Designing a nanobody against the flagellar protein FliT

A lysine on the first helix of FliT, a flagellar protein from Clostridiaceae, met the starting nanobody in an unusual way: it paired with an aspartate in CDR3 while also hydrogen bonding to the backbone of that loop. All structures and binding outcomes described here were predicted by computer, and none was measured.

Target sequence: MNIKEVKILKSHLIEYKDATLDLIKALEEDNIDKLDPLLEKRQDLINHIESQEYDNEIFKDLCTNLNIIPLQSKLSTMLNEKKSEVKEEIDKLVELKSASKSYNKRFSVDSIYFNKKI

Starting nanobody: QWQLVESGGGLVQAGGSLRLSCTASGFTLSDFLVGWYRQTAGNEREWVAFIISPSYANYADSVKGRFTISRDNAKNTVYLQMNSLKPEDTAVYYCATDPFSTPSLDFDDDYWGQGTPVTVSS

Residues are numbered sequentially along each chain, without an antibody numbering scheme. The lysine was target K10, and its acidic partner was binder D98. Nearer the start of the helix, target I3 lay among binder L33, W47, F50 and F107. CDR2 reached another helical stretch of FliT around I58, D61 and L62. The starting nanobody served as the first running best.

Variant 1. With F50H in CDR2, the nanobody was predicted to bind far worse. The phenylalanine had rested against target I3 and V6, whereas the histidine variant could not be placed reliably. A smaller, more polar ring probably suited these aliphatic side chains poorly, and F50 was retained.

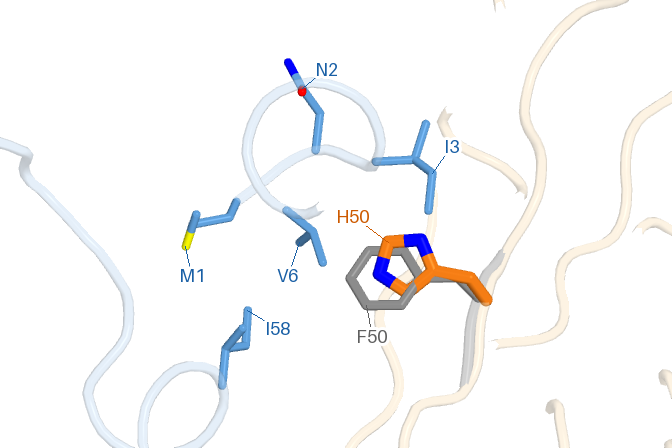
F50H laid onto the earlier pose near target I3, V6 and I58, with the old side chain gray, the new one orange and target residues blue. In every panel, a dashed line is a polar contact in that particular model; the discussion ignores those that don't recur across predictions.

Variant 2. The CDR3 mutation S101F sharply decreased predicted affinity. Serine had only grazed target I14, yet with phenylalanine no dependable complex emerged. There may have been too little room for a rigid aromatic ring, or the loop may have changed shape.

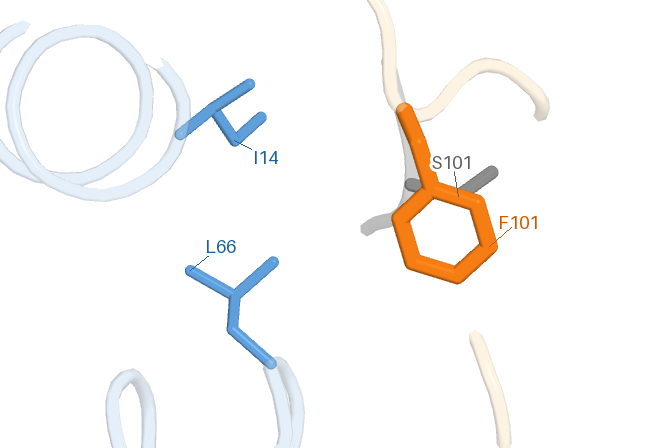
S101F laid onto the earlier pose, beside target I14 and L66.

Variant 3. F100Q, also in CDR3, made the modelled interface deteriorate. The ring had lain against target L62 and N65, and the glutamine variant had no well-defined binding position. Losing nonpolar surface beside L62 was a plausible cause. The starting nanobody remained the running best.

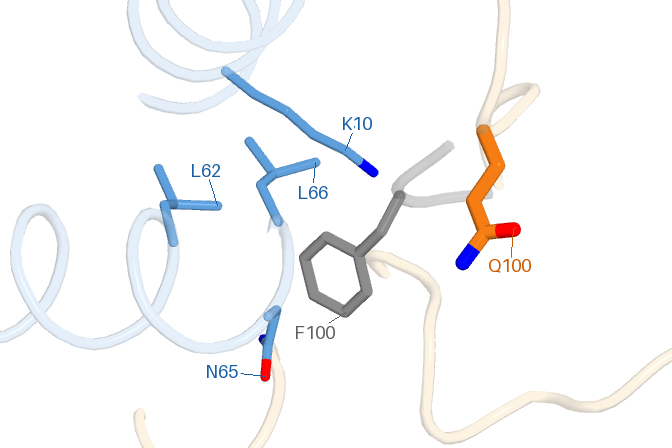
F100Q with target K10, L62, N65 and L66.

Variant 4. P54G in CDR2 increased predicted affinity and was carried forward. Proline had made no consistent contact with FliT, and glycine merely brushed target D61, but binder F50 now also reached target I58. Glycine permits backbone angles that proline forbids, so the loop may have settled more comfortably against the target.

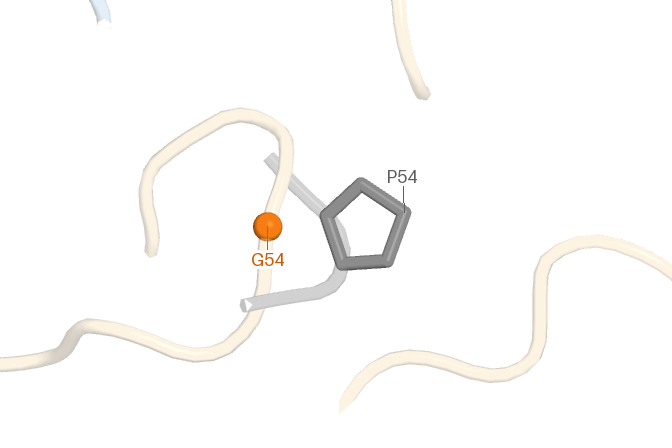
P54G, with no target residue near enough to be drawn.

Variant 5. F100L left predicted binding about the same and was not adopted. Leucine kept the contact with target N65 but lost that with L62. Elsewhere, the binder's G54 backbone gained a hydrogen bond to target D61, and binder D98 leaned against target K7. Set beside the glutamine result, this suggested that nonpolar character mattered more here than aromaticity.

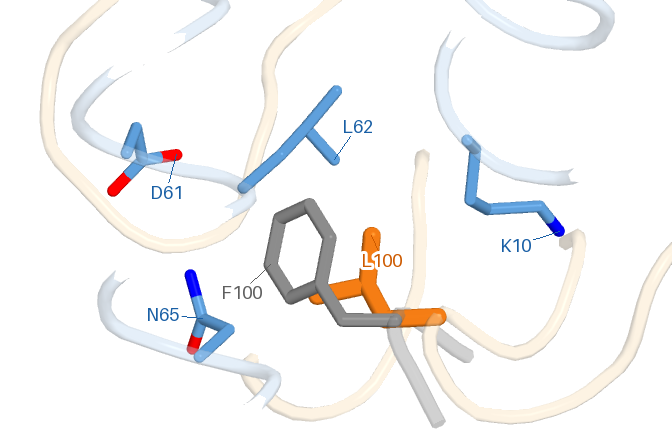
F100L with target K10, D61, L62 and N65.

Variant 6. After L105V in CDR3, predicted affinity was essentially unchanged. In the running best, leucine touched target I8; valine touched both K7 and I8. The binder's P103 backbone also bonded to target S11, and binder F107 met target K4. These added contacts brought no clear benefit, and the running best stood.

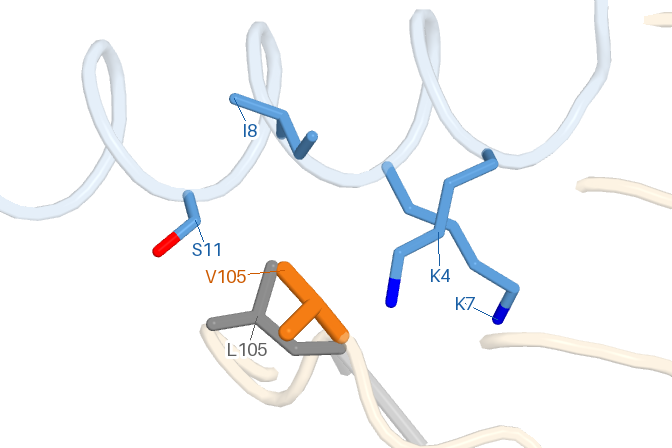
L105V with target K4, K7, I8 and S11.

Variant 7. F50Y was combined with the CDR3 mutations P99S, S101T and S104Y, and the modelled interface deteriorated severely. F50 had covered target N2, I3, V6 and I58, the P99 backbone had bonded to target K10, and both serines had made only glancing contact. The variant had no trustworthy placement, and the damage could not be assigned to any one mutation.

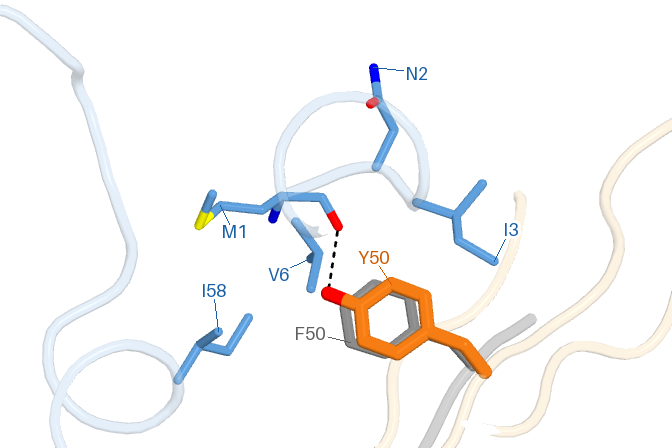
F50Y with target M1, N2, I3, V6 and I58.

Variant 8. Together, P99D, F100L, P103R and L105V in CDR3 improved the modelled interface, and all four entered the running best. Where P103 had touched target I14, arginine lay along S11, I14 and E15, forming a salt bridge to E15 and a backbone hydrogen bond to S11. D99 preserved the backbone bond to target K10, L100 contacted target K10 and N65, and V105 met target K7 and I8. Arginine's long stem and positive tip seemed well matched to a nonpolar residue beside an acidic one, although its contribution was not isolated.

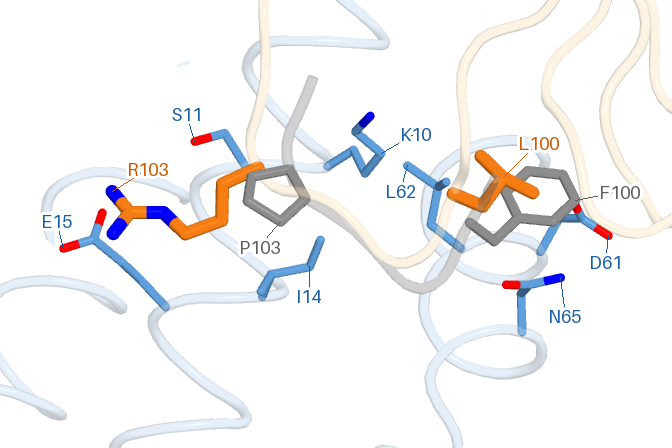
F100L and P103R with target residues including K10, S11, I14, E15 and N65.

Variant 9. The CDR3 variant S104G was predicted to bind worse and was set aside. Serine's backbone had hydrogen bonded to target K10, while glycine only skimmed K7 and K10. Neighbouring R103 switched its salt bridge from target E15 to D18, and binder L33 and S53 lost contacts with target V6 and D61, respectively. Extra flexibility may have unsettled this part of the loop.

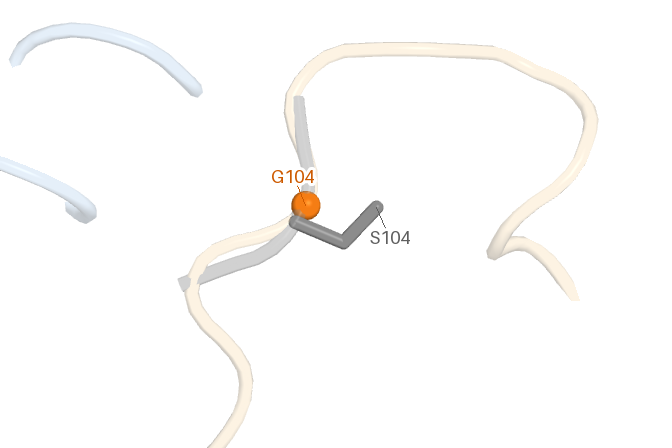
S104G, with no target residue within drawing range.

Variant 10. Predicted affinity fell steeply with R103A and V105P. Alanine still touched target I14 but lost arginine's interactions with S11 and E15, and proline gave up target K7 and I8 for a faint contact with S11. The salt bridge from binder D98 to target K7 also disappeared, as did packing by binder Y37 on target I3 and F50 on target I58. Either mutation could have been responsible, and neither was kept.

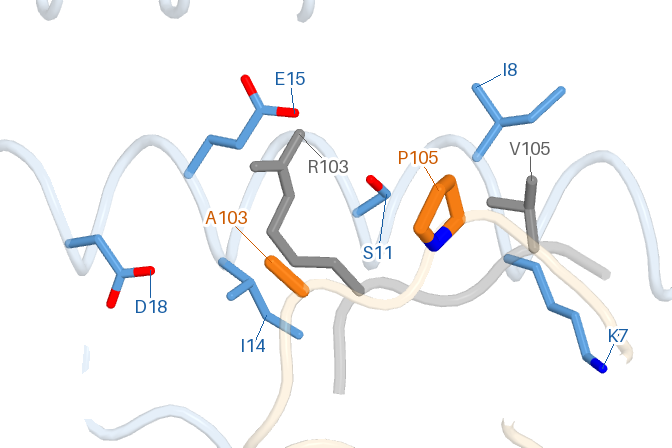
R103A and V105P with target K7, I8, S11, I14, E15 and D18.

Variant 11. Y56A in CDR2 was predicted to bind better and became the running best. Tyrosine had hydrogen bonded to target D55 and rested on D55, E57 and I58. Alanine sat against target I58 and D61, bonding to D61 through its backbone, while another backbone bond to D61 moved from binder S53 to S55. Removing the ring apparently let the main chain fit more closely around the aspartate.

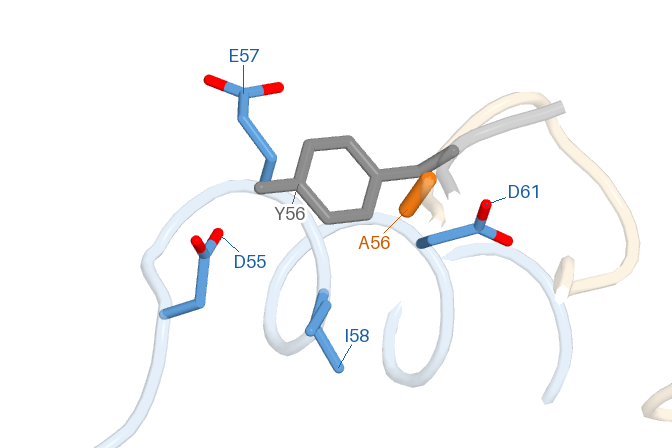
Y56A with target D55, E57, I58 and D61.

Variant 12. S101Q made no appreciable difference to predicted affinity, so the running best kept its serine. Glutamine replaced a marginal contact with target I14 by a hydrogen bond to N65. Such a bond may do little more than repay the cost of displacing water and ordering a flexible side chain.

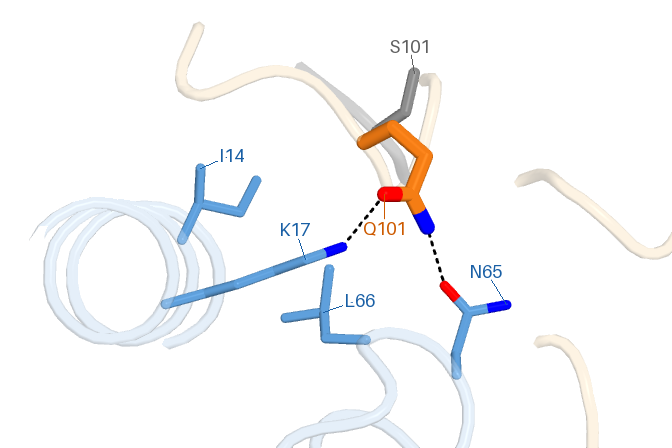
S101Q with target I14, K17, N65 and L66.

Variant 13. A variant carrying I52M in CDR2 and D98G, S104F and F107L in CDR3 was predicted to bind far worse. I52 had nestled against target I58, D61 and L62, D98 had formed salt bridges with target K7 and K10, and F107 had covered target I3, K4 and K7; S104 had scarcely reached K10. No reliable complex remained. Lost charge pairing and altered packing were both plausible causes, but could not be separated.

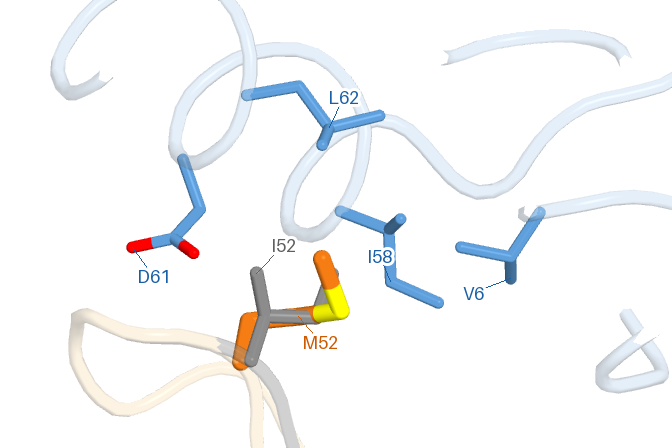
I52M with target V6, I58, D61 and L62.

Variant 14. The CDR1 mutations S30Q, L33W and G35V, made with F50G, greatly decreased predicted affinity. L33 and F50 had both contacted target I3 and V6, whereas S30 and G35 lay at the fringes of target N65 and I3, respectively. The variant's position on FliT was uncertain. Adding bulk on one side of I3 while removing a ring on another may have spoiled the fit.

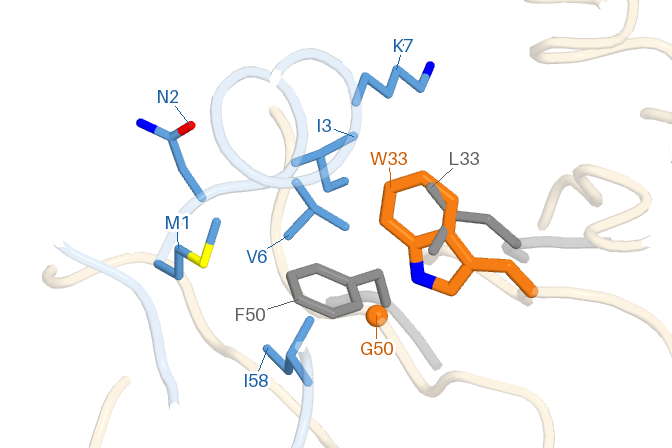
L33W and F50G with target M1, N2, I3, V6, K7 and I58.

Variant 15. With V105M, the modelled interface deteriorated markedly. Methionine retained valine's contacts with target K7 and I8 and added S11, while binder F50 lost touch with target N2. These modest changes did not explain so large a decline. Valine stayed.

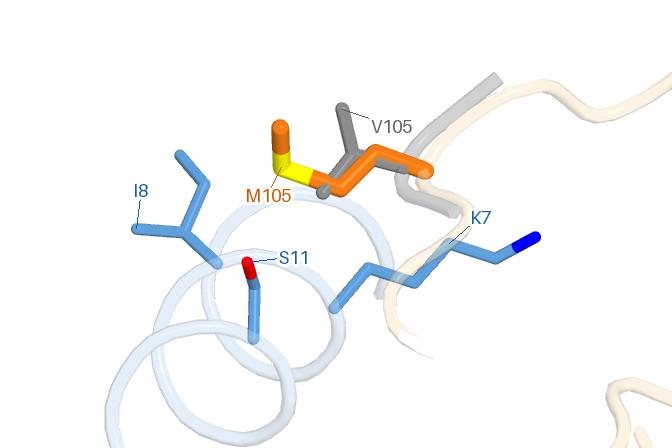
V105M with target K7, I8 and S11.

Variant 16. Pairing L100F with F107H caused a large decrease in predicted affinity. Residue 100 shifted from target N65 to K10, and histidine held none of F107's contacts with target I3, K4 and K7. Binder T102 lost its backbone bond to K10, and R103 traded target E15 for D18. Since phenylalanine and leucine had earlier been interchangeable at position 100, F107H was the likelier cause, though it was not tested alone.

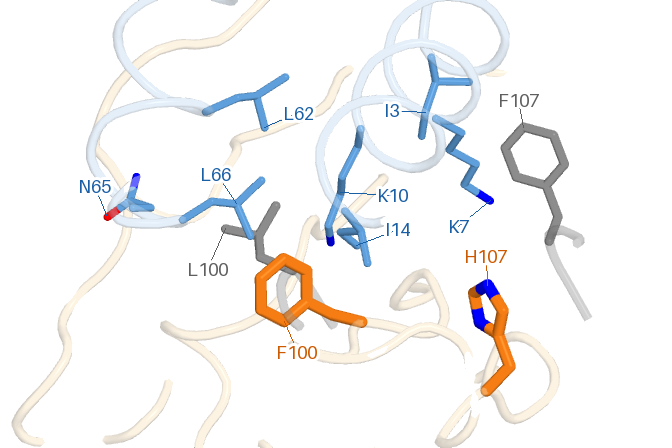
L100F and F107H with target residues including I3, K7, K10 and N65.

Variant 17. V105Q was predicted to bind about as well as the running best and did not replace it. Like methionine, glutamine added target S11 to the contacts with K7 and I8, and binder F50 released target N2. Binder D98 also stopped packing against K7. Tolerance of this long, polar residue argued against length alone as the trouble with methionine.

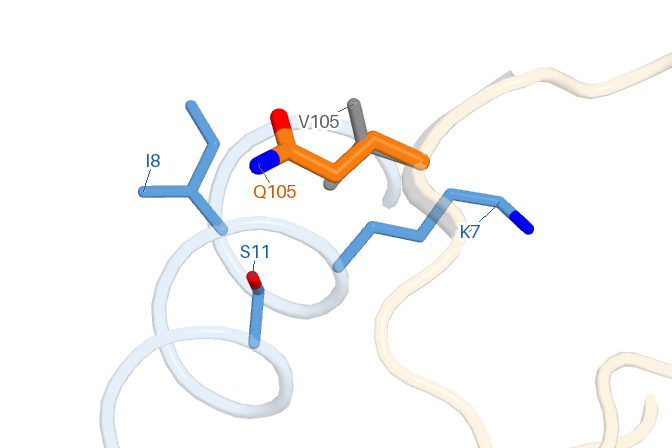
V105Q with target K7, I8 and S11.

Variant 18. I52L and S101Q together increased predicted affinity, and both were carried forward. Leucine contacted target I58, D61 and L62, just as isoleucine had, while glutamine hydrogen bonded to the side chain and backbone of target N65. Because S101Q alone had been neutral, the gain appeared to need I52L, by itself or in concert with glutamine. Leucine's different branching may have fitted the same surface better.

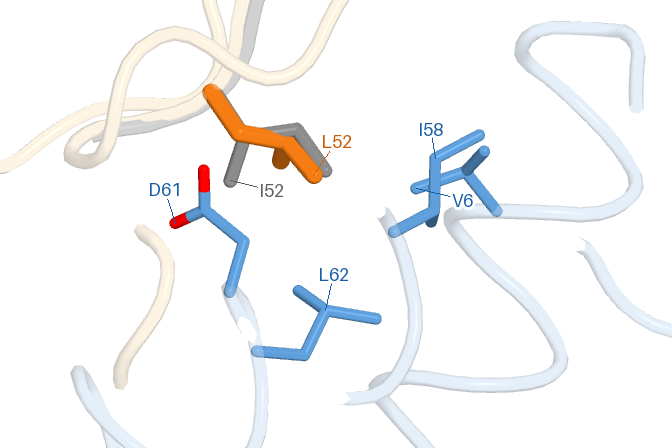
I52L with target V6, I58, D61 and L62.

Variant 19. Predicted binding held steady with N58G in CDR2, and the mutation was not adopted. Asparagine had hydrogen bonded to the backbone of target M1, which glycine hardly reached. A bond to the presumably mobile end of the chain seemed to contribute little.

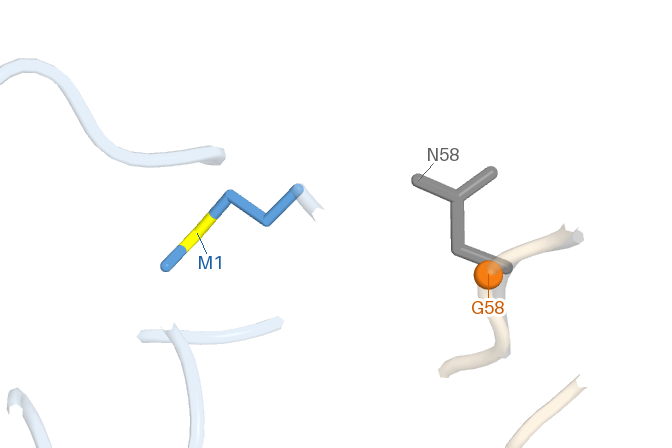
N58G beside target M1.

The best design overall was variant 18, which was predicted to bind far better than the starting nanobody and had a confidently modelled interface. It carried I52L, P54G, Y56A, P99D, F100L, S101Q, P103R and L105V.

Final nanobody: QWQLVESGGGLVQAGGSLRLSCTASGFTLSDFLVGWYRQTAGNEREWVAFILSGSAANYADSVKGRFTISRDNAKNTVYLQMNSLKPEDTAVYYCATDDLQTRSVDFDDDYWGQGTPVTVSS

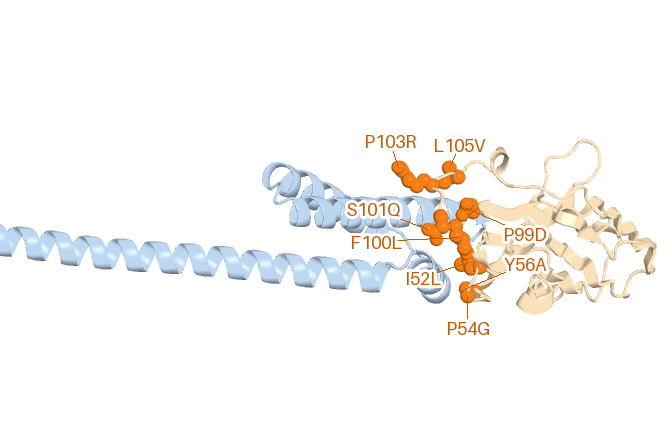
The whole final complex, with FliT pale blue, the nanobody pale orange and side chains that differ from the start as orange spheres.

The predictions favored a nonpolar enclosure for target I3, built from binder L33, F50 and F107 with framework Y37 and W47. Further along that helix they favored complementary charges: binder D98 and D110 facing target K7, D98 also facing K10, and R103, which arrived with other mutations, facing E15. The CDR3 backbone at positions 99, 102 and 104 held target K10 through hydrogen bonds.

Against target I58, D61 and L62, the preferred binder had leucine at 52 and small residues at 54 and 56, with the CDR2 backbone bonding to D61. Near target N65, it had a nonpolar residue at 100 and accepted glutamine at 101. The predictions argued against histidine at binder position 50, glutamine at 100, phenylalanine at 101, glycine at 104 and methionine at 105, and against combinations that removed F50, D98, R103 or F107.